# Shaping a minibinder against a dienelactone hydrolase domain

A phenylalanine near the start of the target chain offers a binder both a strand backbone to pair with and an aromatic ring to lean on. The target is a bacterial dienelactone hydrolase domain-containing protein, and its partner is a 77-residue minibinder.

Target sequence: MHEGPGGAFESVFAADTADGAPRPGVLVLPNVLGQKEADNLVAERLAALGYAALAADMFGQGNRTTRQSADPAVFMNQLNADRGLLRDRLHAALAVLTAQPEVDAARTAAIGFCFGGKCALDLARSGAPVLGVVSFHGVYDRPDYDTVKPIKPKVLVCHGWDDPIAPPAATLGLATELTEGGADWQIHAYGHTAHAFTDKDAKARDRGVYYQPDADRRSWKAATDFLVELFG

Starting design: MSRKPFYVVILEVRIRKGGMFFIVRIKFYIFDEEPSEEKVEELLEEFKEKNAEAIRKIEEEDPEVEVSVEAKVVEVN

This is the structural model for those sequences.
Amino acid sequence: MHEGPGGAFESVFAADTADGAPRPGVLVLPNVLGQKEADNLVAERLAALGYAALAADMFGQGNRTTRQSADPAVFMNQLNADRGLLRDRLHAALAVLTAQPEVDAARTAAIGFCFGGKCALDLARSGAPVLGVVSFHGVYDRPDYDTVKPIKPKVLVCHGWDDPIAPPAATLGLATELTEGGADWQIHAYGHTAHAFTDKDAKARDRGVYYQPDADRRSWKAATDFLVELFG
Amino acid sequence: MSRKPFYVVILEVRIRKGGMFFIVRIKFYIFDEEPSEEKVEELLEEFKEKNAEAIRKIEEEDPEVEVSVEAKVVEVN
Repeated sequence: MHEGPGGAFESVFAADTADGAPRPGVLVLPNVLGQKEADNLVAERLAALGYAALAADMFGQGNRTTRQSADPAVFMNQLNADRGLLRDRLHAALAVLTAQPEVDAARTAAIGFCFGGKCALDLARSGAPVLGVVSFHGVYDRPDYDTVKPIKPKVLVCHGWDDPIAPPAATLGLATELTEGGADWQIHAYGHTAHAFTDKDAKARDRGVYYQPDADRRSWKAATDFLVELFG
Repeated sequence: MSRKPFYVVILEVRIRKGGMFFIVRIKFYIFDEEPSEEKVEELLEEFKEKNAEAIRKIEEEDPEVEVSVEAKVVEVN
């Protein structure tokens, strides 16, 4: 038992019930601010495509920030400092997704944005039973625990070439890691594109954190094509 | 995996309206050891109490919706 029930988590699950059959399930993993309405909208987009989706709470009930918060990264940094805890919460969120009757537990995937991109990669690294993962403008540093090899999930990385958080050396390091781990991986790099390129509210060009509509559209198409490949 | 399995208690408010999209509000707890049936029932009753007003409002706005409140326990390796 973690310190008693220790951390309640609040997530949102969406599905289209039109055909009634279990369908593939997708975990939607949040950025630094935590589970929020933008993630619910992504889950609804996936439901409209015929999937079921869980917008996962990684930080715990009530633990959300905004760009105006005194420390927007406080909860992300707690998990960055304890990658084993992050792993456990990711596997718990996956279990919540697969427990839903609308979900075919044999056909699941994860997608994630910024910090959520790291979360998606960690699912693949930790041996989670997902068919594949997608990282959007993610963070590539490895956890301290050993990767489960071979890395069985397929990996799609949607990468802004100018992303200051993931310079070219970090991208090469990720490709090397995934190759050595035996993964089926792809990195789609977008020119003139930086961090948070899917986030319409990102407007800090001087810090390399800004929306790029072409990369947003291109990466979403790549991700949805990838999901079709995963689920057959 | 370098550690023991853990358990997730999943509490759900399921809101369904016809063949449209439906939303499930999910609260879950992580336990190192399997919780007793009594503990799960305690968490479910707390969850029902906290959500009672929200459920009442949803049912008042649209009496054709179906609302259920459920608990499940799963083991995670």

That phenylalanine is F9. The binder's strand 2 pairs with the target's F9, S11, F13 and A15, while strand 1 lies against the target helix bearing A92 and V96. All structures and outcomes here are computed, not measured, and real binding may differ. Each trial modifies the baseline, the best design so far.

## Trial 1: F28→L

Is F28→L likely to harm binding?

Result: Yes, it is predicted to be harmful, and the baseline stays. On strand 2, leucine keeps the backbone hydrogen bond and packing with target F9 but loses target V96. Binder I30 also leaves target A92. The smaller side chain probably fills the space between strand and helix less well.

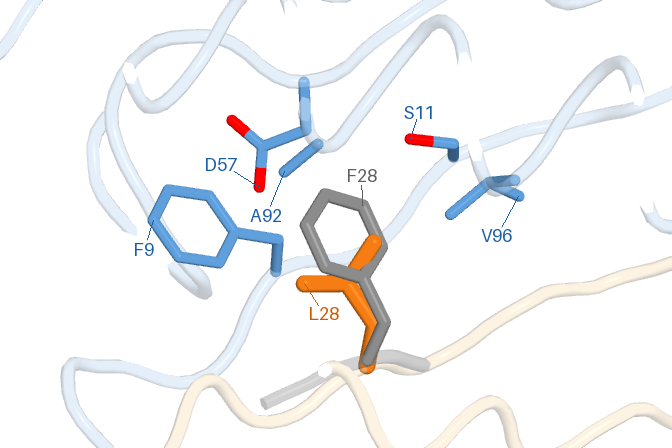
F28→L near target F9, A92 and V96, with the old side chain gray, the new one orange and target residues blue. Throughout, dashed lines are the polar contacts of just the one model drawn; some don't hold up in repeat predictions, and the text doesn't count them.

## Trial 2: K27→L

Is K27→L predicted to improve, impair or maintain binding?

Result: It is predicted to improve binding and joins the baseline. Lysine on strand 2 rests against target E10 and hydrogen-bonds to Q61. Leucine gives up that bond but packs against both and reaches target A8, while binder Y29 loses target P5. Nonpolar packing seems more useful here than a charged tip.

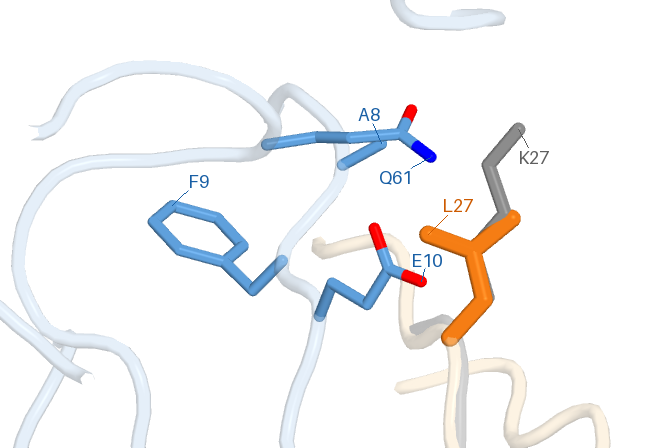
K27→L beside target A8, E10 and Q61.

## Trial 3: L43→I

What is the expected effect of L43→I?

Result: It is expected to diminish binding greatly and is dropped. Neither side chain at this binder helix position steadily touches the target. Elsewhere, binder L27 loses target A8 and Q61, and binder F22 loses target E102, although binder I26 and F28 gain contacts. Isoleucine branches close to the backbone and may disturb how the helix supports the sheet.

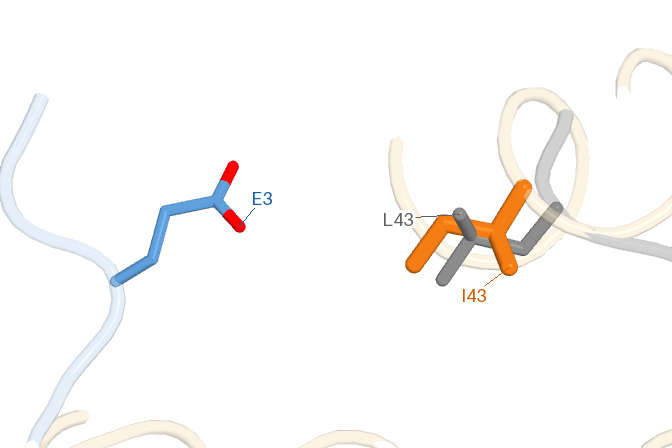
L43→I, shown with target E3.

## Trial 4: K39→E

Is K39→E likely to weaken binding?

Result: No, it is predicted to be neutral, so the baseline stands. Lysine in the binder's helix has no lasting target contact. Glutamate hydrogen-bonds to the backbone of target M1, and binder I30 and E33 meet target P5 and H2, respectively. The target's chain end may be too mobile to reward such contacts.

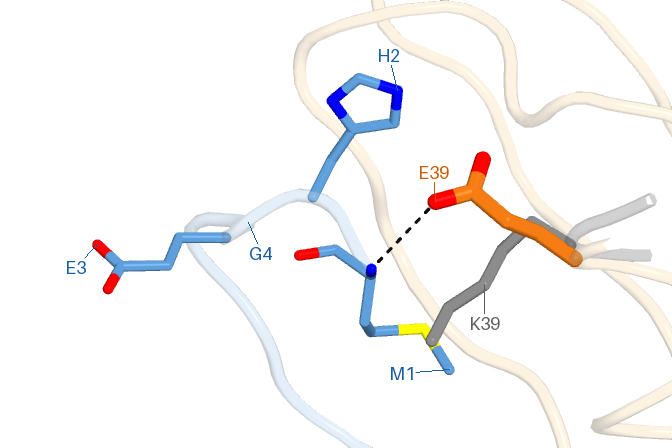
K39→E near target M1, H2, E3 and G4.

## Trial 5: I30→A + V76→Q

Is I30→A + V76→Q expected to strengthen, weaken or preserve binding?

Result: The pair is predicted to weaken it sharply and is discarded. On strand 2, I30 packs against target F9, R89 and A92; alanine instead touches target G4 and P5, with a backbone hydrogen bond to G4. On strand 3, position 76 trades target H91 for A95. Losing the isoleucine's bulk is a plausible cause, but neither substitution is tested alone.

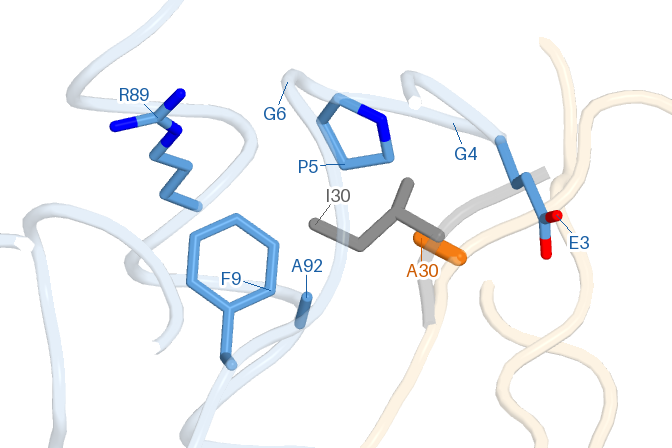
I30→A among target G4, P5, F9, R89 and A92.

## Trial 6: I10→R + E12→M

How is I10→R + E12→M expected to affect binding?

Result: Predicted binding is far worse, and the baseline stays. Beforehand, these strand 1 residues face the target helix, with I10 against target V96 and E12 hydrogen-bonded to target Q100. Afterward, the binder cannot be placed reliably. A charge beside V96, the missing polar partner for Q100, or both could be responsible.

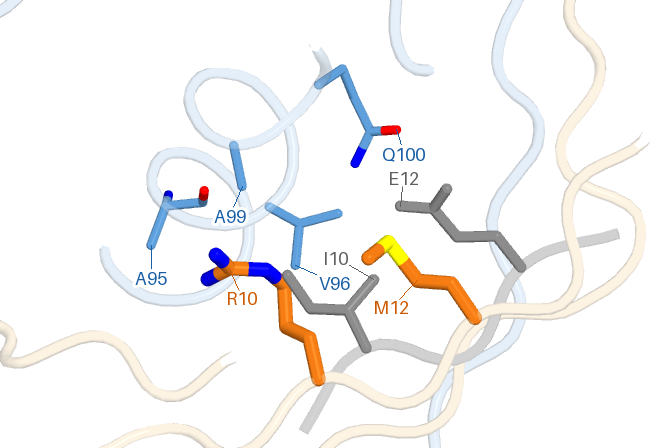
I10→R + E12→M, shown with target V96, A99 and Q100.

## Trial 7: Y29→L

Is Y29→L likely to be harmful?

Result: No, it is predicted to be beneficial, and it is carried forward. Tyrosine on strand 2 touches target A8, whereas leucine reaches P5 as well. Binder L27, F28 and F31 gain target F9, A93 and E3, respectively. The more compact side chain may let this whole stretch settle closer.

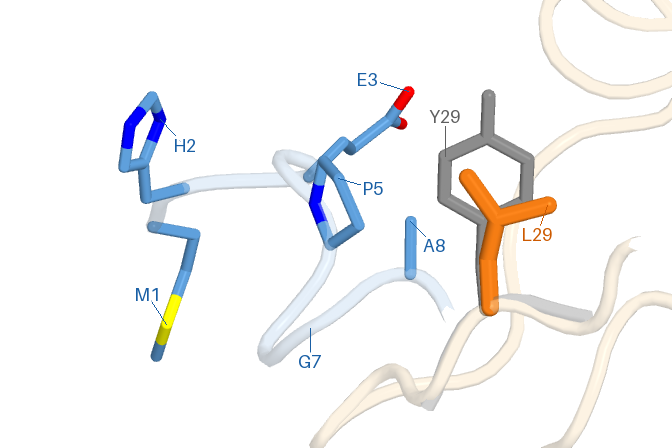
Y29→L beside target P5, G7 and A8.

## Trial 8: R3→N

Is R3→N predicted to improve, impair or maintain binding?

Result: It is expected to maintain binding, and the baseline keeps R3. This loop arginine forms a salt bridge with target D88 and a hydrogen bond with H91, but sits near the target's positively charged R87. Asparagine makes no consistent contact. Lost attraction and relieved repulsion may roughly cancel.

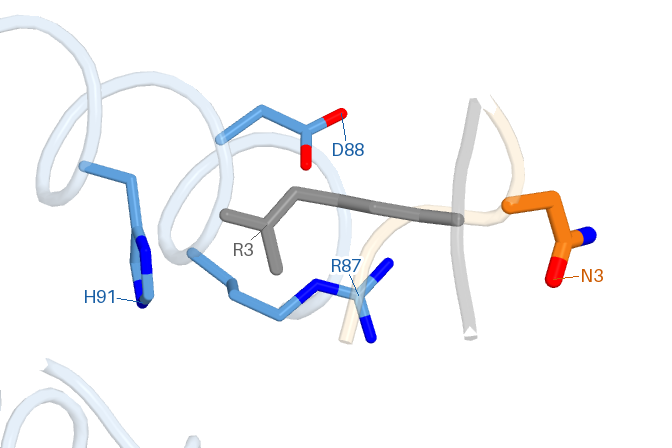
R3→N near target R87, D88 and H91.

## Trial 9: R16→T + V24→M

What should we expect from R16→T + V24→M?

Result: The pair is expected to diminish binding and is not kept. Position 16 on strand 1 has no steady target partner before or after. On strand 2, methionine retains valine's backbone bond and packing with target F13 and adds target Q100; binder I26 also gains F13. These gains do not explain the decline, which could come from either substitution.

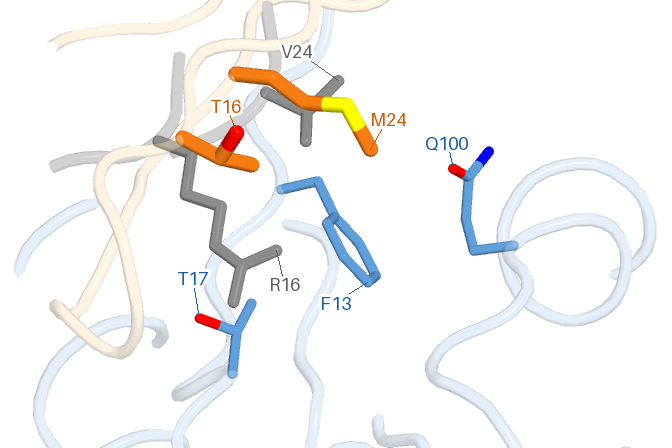
R16→T + V24→M, shown with target F13, T17 and Q100.

## Trial 10: E33→V

Is E33→V likely to hurt binding?

Result: No, the predicted effect is neutral, and the baseline is unchanged. The loop glutamate only grazes target M1, while valine packs against it. Again, contact with the target's chain end appears to add little.

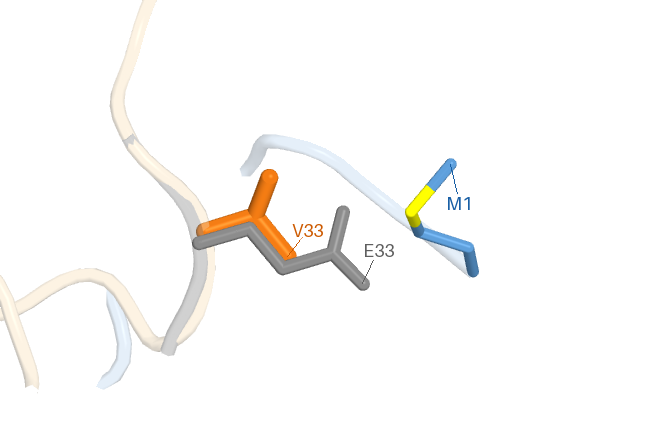
E33→V beside target M1.

## Trial 11: F31→M

Is F31→M expected to help, hinder or preserve binding?

Result: It is predicted to preserve binding, and F31 stays. The ring on strand 2 lies across target E3, G4 and P5. Methionine holds none of these, and binder L27 loses target E10. Packing on this part of the target loop seems dispensable.

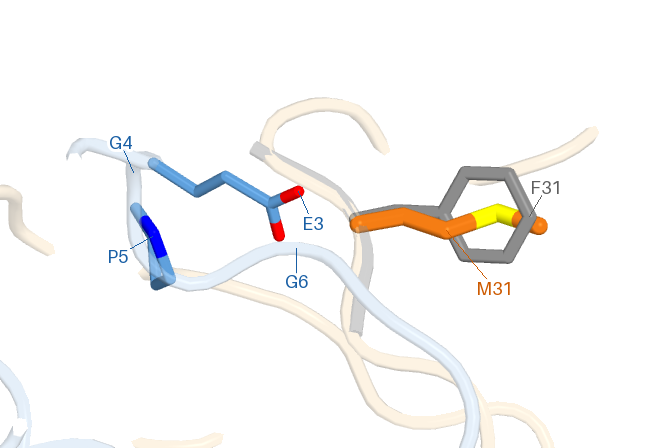
F31→M near target E3, G4 and P5.

## Trial 12: F28→L

What is the expected effect of F28→L, now flanked by leucines?

Result: It is expected to diminish binding greatly, so F28 remains. Leucine keeps its backbone bond to target F9 and packs against F9 and V96, but misses target A93. Binder L27 and I30 also lose target E10 and A92, respectively. Both tests of this substitution separate I30 from A92, suggesting that the ring helps seat its neighbors too.

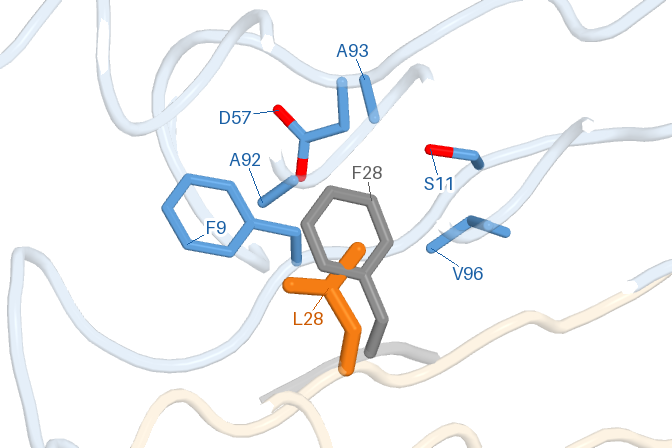
F28→L among target F9, A92, A93 and V96.

## Trial 13: M1→L

Is M1→L likely to harm binding?

Result: No, it is expected to be neutral and is not adopted. The binder's first residue only brushes target R87 as methionine and finds no lasting partner as leucine. Binder F21 gains target A48, without evident benefit.

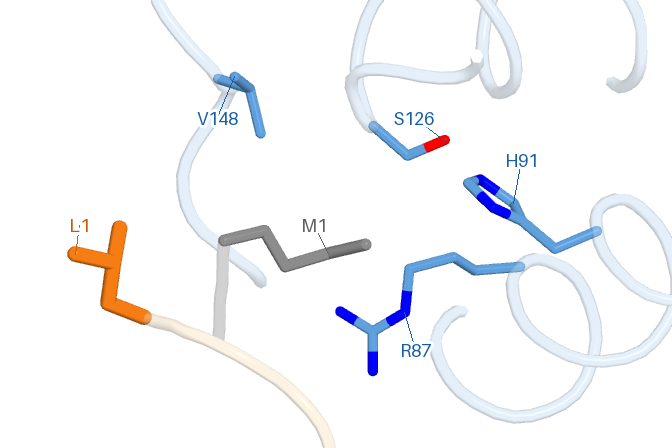
Binder M1→L, shown with target R87 and H91.

## Trial 14: M20→R + V24→A

Is M20→R + V24→A expected to improve, impair or maintain binding?

Result: The pair is predicted to improve it, and both strand 2 substitutions enter the baseline. Arginine forms a salt bridge with target D16, hydrogen-bonds to its backbone, and lies against target T17 and A18. Backbone pairing with T17 passes from binder M20 to F21, which also gains target F13 and E102, while binder G19 and F22 let go of T17. Alanine preserves valine's contacts with target F13. Charge pairing may help, as may reduced bulk at position 24, but their contributions cannot be separated.

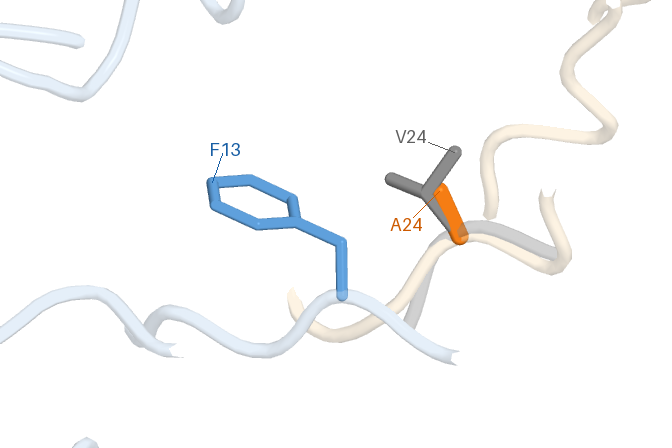
V24→A beside target F13.

## Trial 15: M1→T

How is M1→T expected to affect binding?

Result: Essentially no effect is expected, and the baseline stands. Neither residue engages the target steadily, suggesting that the binder's first position lies outside the working interface.

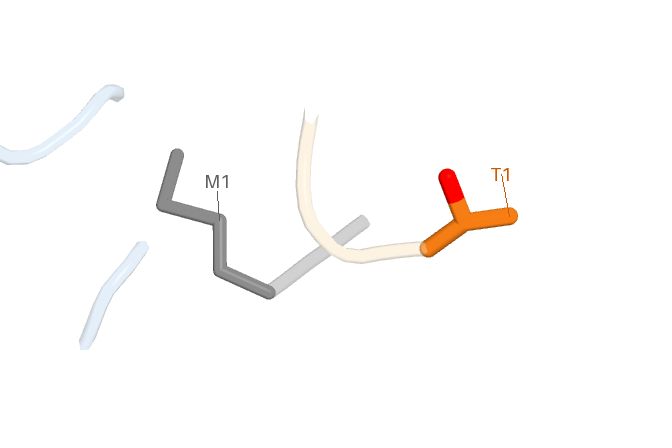
Binder M1→T, with the old binder overlaid on the new pose and no target residue near enough to draw.

## Trial 16: K72→H

Is K72→H likely to weaken binding?

Result: No, it is predicted to be neutral, and K72 stays. Lysine on strand 3 hydrogen-bonds to the backbone of target A99. Histidine loses that bond, and binder F28 loses target A92. The bond may be worth little because water can replace it.

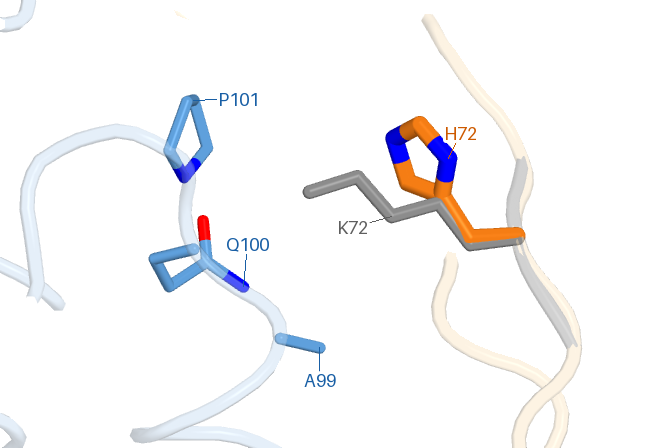
K72→H near target A99, Q100 and P101.

## What this target wants from a binder

The best design carries M20→R + V24→A + K27→L + Y29→L. It is predicted to bind far better than the start, with a confidently modelled interface.

Final design: MSRKPFYVVILEVRIRKGGRFFIARILFLIFDEEPSEEKVEELLEEFKEKNAEAIRKIEEEDPEVEVSVEAKVVEVN

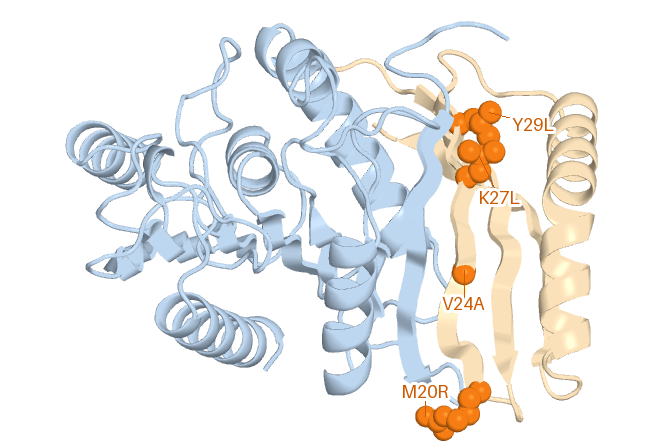
The final complex, with the target pale blue, the binder pale orange and side chains that differ from the start as orange spheres.

The predictions favor a binder strand paired along target G7 to T17, with nonpolar side chains reaching the neighboring helix. Binder position 28 prefers phenylalanine to leucine against target F9, A93 and V96, while leucine suits positions 27 and 29 beside target A8. Arginine at 20, facing target D16, is favored together with alanine at 24.

Paired substitutions suggest, less directly, keeping binder I10 and I30 bulky and nonpolar and E12 polar. The predictions argue against L43→I in the binder's helix and against R16→T + V24→M, and they show little reward for added contacts at the target's chain end.